Sequence edits to a nanobody designed against a DUF393 domain-containing protein

The target is a DUF393 domain-containing protein from Actinomycetes.

Target sequence: MLHNLVDLVFDGQCGFCTRAAYAIKRLDRKARIRLHPAQRPGVHERFSLTEADTQEAAWAFTHDRSAAGAESINLVLDVTFGTRLFTQFYRLPGIRNLQDLAYTWVAQHRYLLRGTTPWCQSHPGDCHLGTQTAHCSL

Starting nanobody, numbered sequentially along the chain: EVKLVESGGGLVQPGGSLRLSCAASGSISSLSSTGWYRQTPGKQRDLVADISSDGNIFYGDSVKGRFTISRDNTKNTVYLQMNSLKPEDTAVYYCYGEGPDGGLYWGQGTQVTVSS

Predicted complex (target, then binder):
Amino acid sequence: MLHNLVDLVFDGQCGFCTRAAYAIKRLDRKARIRLHPAQRPGVHERFSLTEADTQEAAWAFTHDRSAAGAESINLVLDVTFGTRLFTQFYRLPGIRNLQDLAYTWVAQHRYLLRGTTPWCQSHPGDCHLGTQTAHCSL
Amino acid sequence: EVKLVESGGGLVQPGGSLRLSCAASGSISSLSSTGWYRQTPGKQRDLVADISSDGNIFYGDSVKGRFTISRDNTKNTVYLQMNSLKPEDTAVYYCYGEGPDGGLYWGQGTQVTVSS
């Protein structure tokens, strides 16, 4: 079976992160990207992630790979365009270090970056936690 | 827009089986994934099973080996075969589908009760 799908887990309470997810999805002409706000019930269990994992970085999964942070963006781009070039360039030590540094800077300053309506605000049923308080992520 | 309607819920004894159906009013092939959540009163929804457009399947740990998800694109229907049912499987089961924009479409829910 071909590996034509990637699952992207992102912070659905972050407006910049939501804008980034929409921007990537607009490139997705063949519907290969599935979006998962981390606050959707079952997402952490489905992908074997903790809340700390999803607070620190975005994550991407194919049926045989997982990646976080800058690597996750490269994996999503590879699947979107049907190539291996983005992840192959990421594996170079200088490129990896540069992309990881840039990703970390963006992640630390994401609340200063211009965003859109957070995913969980525009899709309130998607982030519901039943009777459990929704304060766990902040 | 896709509307989802569940059927097949009911009362069953422990060890029994039920088959849930989820009929779509639009083309189910336009969804990137379809599946089932369940919700017990006072708890958050649990992801039960998911089947993606490429045929990849996920099961929650508590149901793996007992439940089987399938879909029939020609009938626009998703099925959940539930075997070896336990009292802890008692919940409202919701069908869902993921649209091309990443948002979820939900059914109304069907009650499954496992009780002696």

All structures and outcomes here are computed predictions, and none has been tested experimentally.

The first variant combines S32L in CDR1 with E98Q in CDR3. S32 rests against target R34, while E98 only grazes the target's R34, L35, H36 and R40. The pair is predicted to strengthen binding and becomes the parent sequence. L32 reaches target A31 as well as R34, and Q98 hydrogen-bonds to the target's L35 backbone, although binder S52 loses its hydrogen bond to R34. Added nonpolar contact may contribute, but the edits are not separated here.

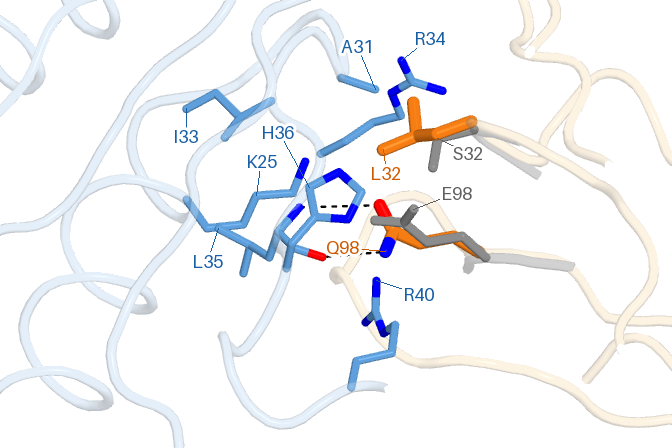
S32L and E98Q near target A31, R34 and L35, with old side chains gray, new ones orange and target residues blue. Dashes in these pictures mark polar contacts in a single prediction; a bond that most other predictions lack is treated as absent in the text.

G103V adds a side chain in CDR3, where the glycine makes only glancing contact with target W119. It is expected to help and is carried forward. V103 lies against target H123, suggesting that a small hydrophobic group fills unused space beside these rings.

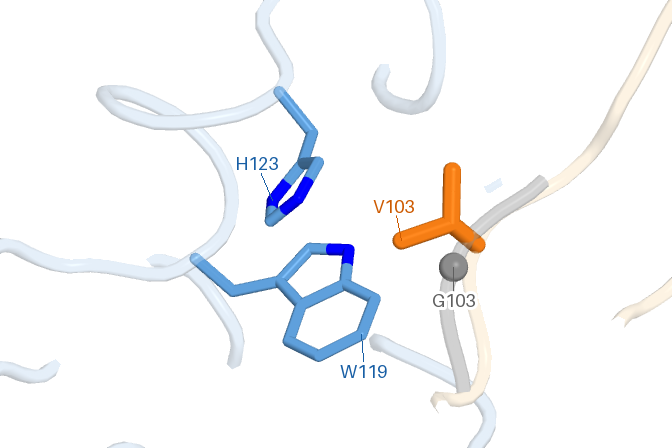
G103V with target W119 and H123.

S33L and G102F change a CDR1 serine that contacts target R34 and a CDR3 glycine whose backbone hydrogen-bonds to target R40. Together they are predicted to be strongly deleterious and are dropped. No reliable binding arrangement emerges. Either larger side chain could crowd the interface.

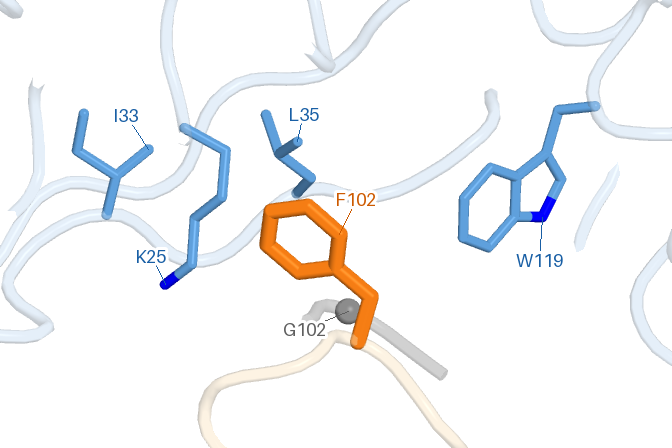
G102F with target K25, I33, L35 and W119.

D101T and L104F both fall in CDR3, where D101 brushes target L35 and W119, and L104 contacts target R40 and D126. This variant is expected to be a weaker binder and is set aside. T101 remains peripheral, and F104 keeps only R40. Hydrogen bonds from binder Q44 to target H128 and from G102 to R40 disappear, so the loop may sit less well.

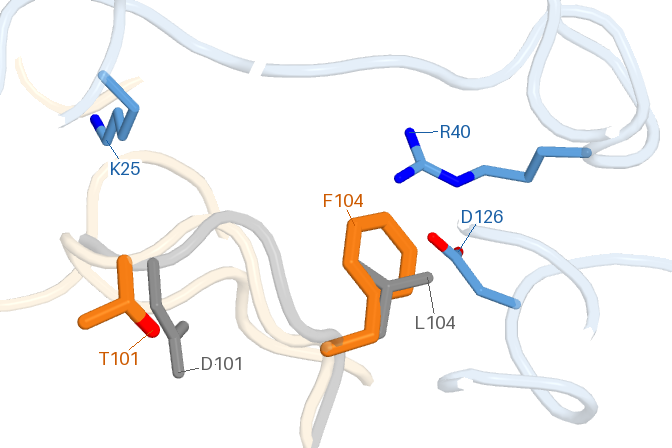
D101T and L104F with target K25, R40 and D126.

F58Y adds a hydroxyl to the CDR2 ring lying against target R46, and Q98E reverts the residue that hydrogen-bonds to the target's L35 backbone. The combination is predicted to be neutral, and the parent sequence stands. Y58 still contacts R46, and E98 keeps the L35 bond while touching target R34. That bond therefore does not require glutamine, which hints that S32L matters more in the first variant.

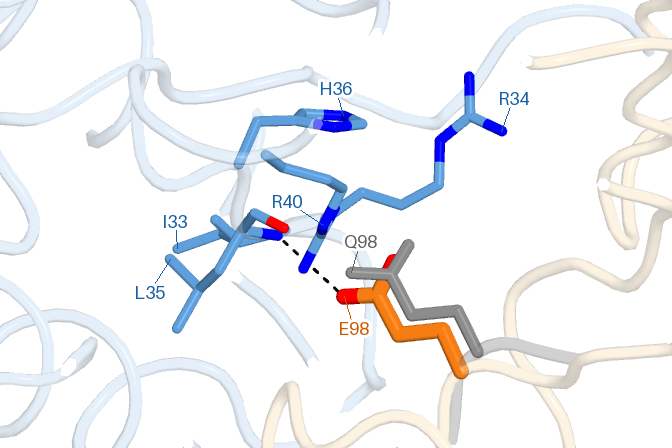
Q98E with target R34, L35, H36 and R40.

S33Y and D50W introduce aromatic residues in CDR1 and CDR2. S33 contacts target R34, and D50 forms salt bridges with both R34 and R46 of the target. The edits are predicted to weaken binding severely and are not kept. The complex cannot be modelled with confidence, plausibly because bulk is added where a compact acid pairs with the arginines.

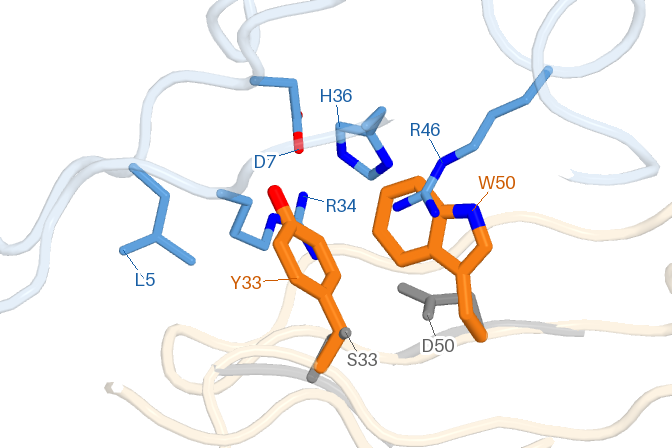
S33Y and D50W overlaid on the parent's pose, with target R34, H36 and R46.

S33G removes the side chain touching target R34, and F58Y again alters the ring against target R46. This variant is expected to be a stronger binder and becomes the parent sequence. G33 hardly meets R34, but binder S52 and Q98 now hydrogen-bond to that arginine, and Y58 stays on R46. Framework L47 gains contact with target G42, and binder D61 no longer lies near the like-charged target E45. Removing the serine may let the surfaces settle together.

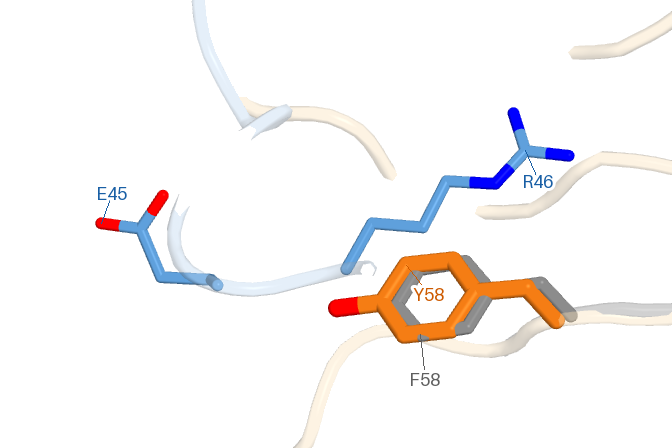
F58Y with target E45 and R46.

D50W and D54F replace CDR2 aspartates, the former salt-bridged to target R34 and R46 and the latter resting on target L5. They are expected to hurt greatly and are discarded. Again no dependable pose is found. D50W is common to both such results with CDR2 edits and is the likelier cause, though it is never tested alone.

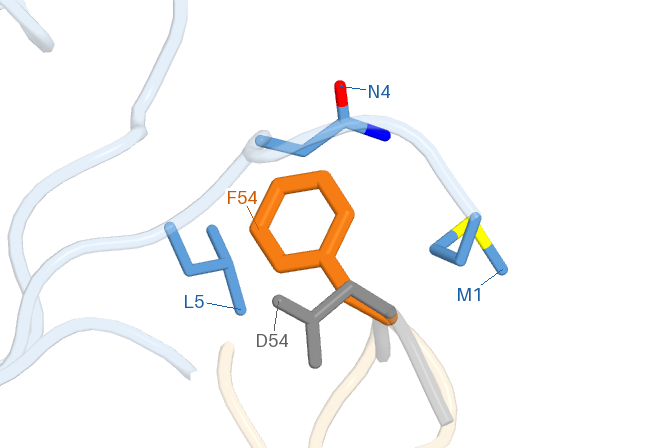
D54F overlaid on the parent's pose, with target M1, N4 and L5.

G33T places a branched side chain where the CDR1 glycine skims target R34. It is predicted to be very harmful, so glycine stays. T33 hydrogen-bonds to R34, but framework Q44 loses contact with target P41, and L47 with target G42 and R46. The threonine apparently shifts the nanobody, costing more than the new bond returns.

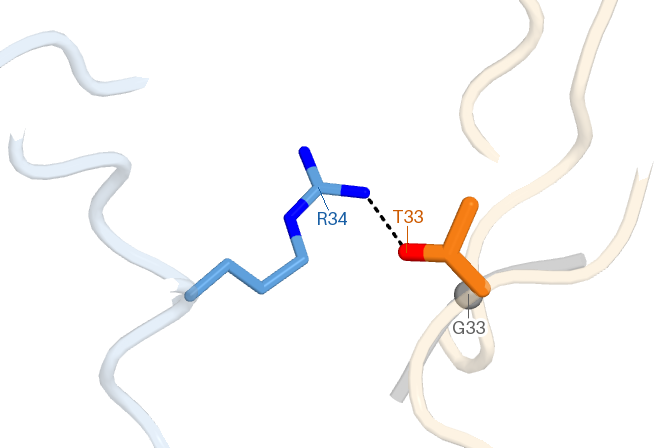
G33T with target R34.

D54K reverses the charge beside target L5, while V103E makes an acid of the CDR3 valine lying against target W119 and H123. The pair is predicted to weaken binding and is not retained. K54 still touches L5, and E103 hydrogen-bonds to H123 but leaves W119. Binder S52 and G102 lose their bonds to target R34 and R40. Lost hydrophobic contact and a lysine near an arginine-rich surface are both possible causes.

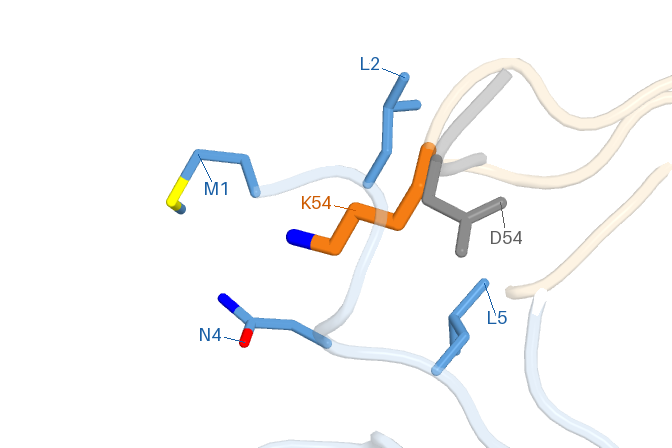
D54K with target M1, L2, N4 and L5.

Y58E exchanges the CDR2 ring on target R46 for a carboxylate. The edit is predicted to be strongly deleterious and is dropped. E58 forms a salt bridge with R46, yet framework Y37 and Q44 both come away from target P41. A flat ring probably supports the arginine better, and the neighboring target E45 may disfavor another acid.

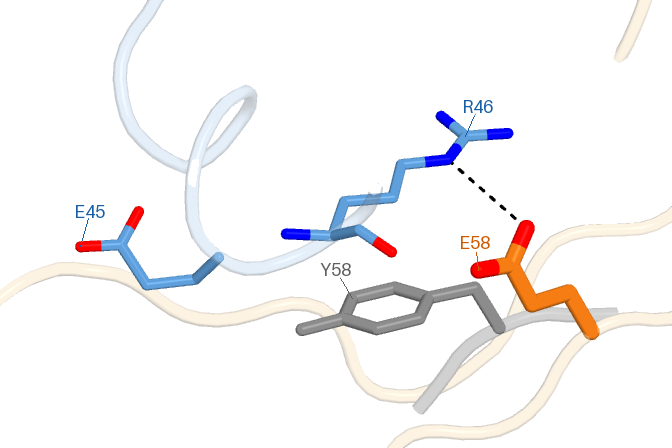
Y58E with target E45 and R46.

D50N neutralizes the partner of target R34 and R46, and G102N enlarges the CDR3 residue whose backbone binds target R40. This variant is expected to be a much weaker binder, leaving the parent sequence in place. N50 offers only a hydrogen bond to R46, while N102 contacts target R34 and L35 instead of R40. Binder D54 gains a salt bridge to R34, but Q98 loses its bond there. The missing charge, a rearranged CDR3 or both could be responsible.

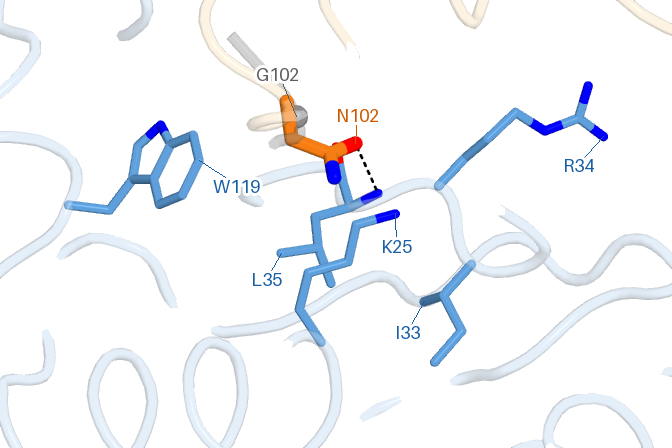
G102N with target K25, R34 and L35.

L32F and L104Y convert leucines to aromatics, one in CDR1 against target A31 and R34, the other in CDR3 against target R40. Together they are expected to hurt substantially and are set aside. Both rings keep those contacts, and F32 adds target I33, but binder Q44 leaves target P41 and S52 loses its bond to R34. One or both rings may be too large to preserve the fit.

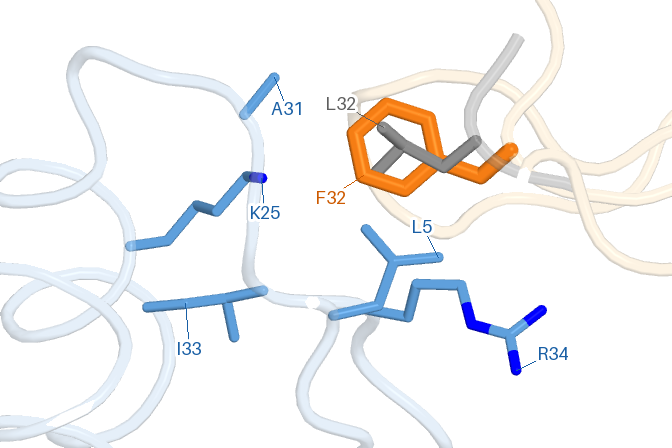
L32F with target A31, I33 and R34.

G33T is next paired with D101Y in CDR3. G33 grazes target R34, and D101 lightly touches target K25, L35 and W119. The variant is predicted to weaken binding sharply and is not kept. Y101 lies against K25 and T33 only skims R34, while Q44 and L47 lose the same contacts as with G33T alone. The threonine could account for the result, leaving the effect of D101Y unclear.

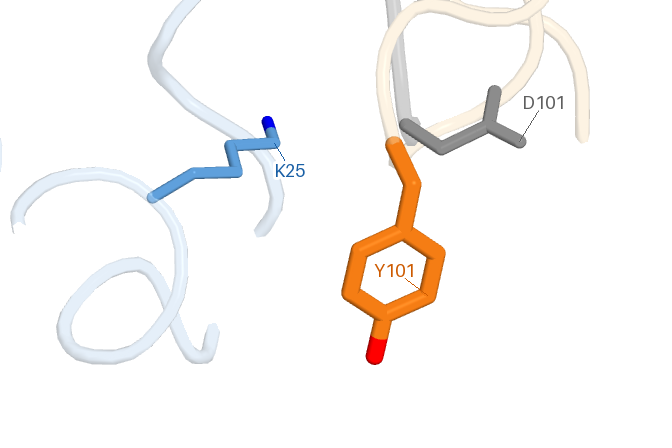
D101Y with target K25.

Y58L substitutes an aliphatic side chain for the ring against target R46. It is predicted to be very harmful and is discarded. L58 still meets R46, but binder Q44 and L47 separate from target P41 and G42. Hydrophobicity alone seems insufficient here.

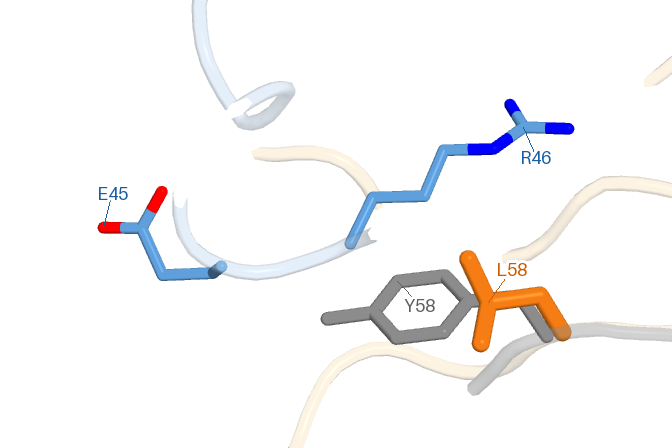
Y58L with target E45 and R46.

Y58F removes only the hydroxyl from the residue on target R46. This edit is predicted to be harmless but brings no clear gain, so tyrosine remains. F58 contacts target E45 and R46, and binder D46 comes near the like-charged E45. The ring appears to be what matters, which points to S33G as the source of the earlier gain from S33G with F58Y.

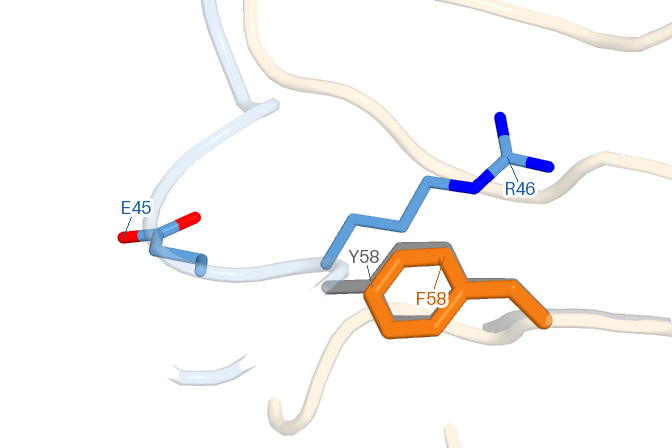
Y58F with target E45 and R46.

G33S restores the CDR1 serine where glycine grazes target R34, and S52D replaces a CDR2 serine hydrogen-bonded to the same arginine. The pair is expected to hurt and is dropped. D52 forms a salt bridge with R34 and touches target L5, while S33 makes little contact. However, Q98 loses its bond to R34, and Q44 and L47 leave target P41 and G42. The framework losses resemble those with G33T, suggesting that serine contributes, although S52D is not isolated.

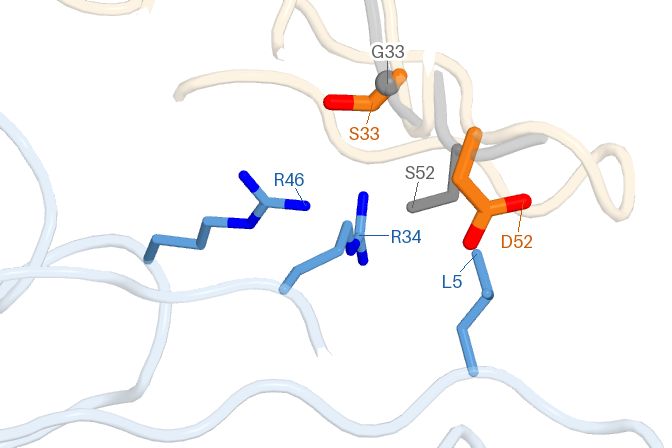
G33S and S52D with target L5, R34 and R46.

The best design carries S32L, S33G, F58Y, E98Q and G103V. It has a confidently modelled interface and is expected to be a much stronger binder than the starting nanobody.

Its sequence is: EVKLVESGGGLVQPGGSLRLSCAASGSISSLLGTGWYRQTPGKQRDLVADISSDGNIYYGDSVKGRFTISRDNTKNTVYLQMNSLKPEDTAVYYCYGQGPDGVLYWGQGTQVTVSS

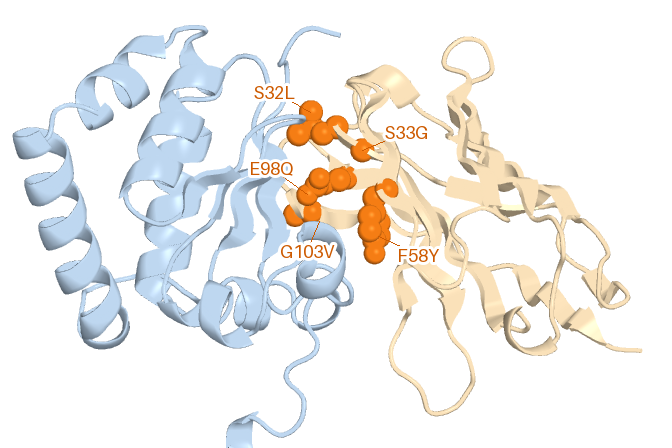
The final complex, with the target pale blue, the binder pale orange and side chains that differ from the start as orange spheres.

The predictions favor a binder organized around target R34, on a strand, and R46, on a helix. Binder D50 pairs with both, S52 and Q98 hydrogen-bond to R34, and position 58 needs an aromatic ring, tyrosine or phenylalanine, against R46. Position 98 appears to accept glutamine or glutamate for its bond to the target's L35 backbone. Glycine is favored at binder position 33 and is best left at 102, whose backbone binds target R40. Moderate hydrophobic side chains suit the rest, with L32 by target A31, V103 by W119 and H123, and L104 by R40.

The predictions disfavor a side chain at position 33 and a nonaromatic residue at 58. Replacing D50 or G102, or putting aromatics at 32 or 104, also fares poorly, though only in paired edits. Framework Y37, Q44 and L47 should stay against target P41, G42 and R46, since variants that gain a hydrogen bond or salt bridge while losing these contacts are repeatedly predicted to bind more weakly.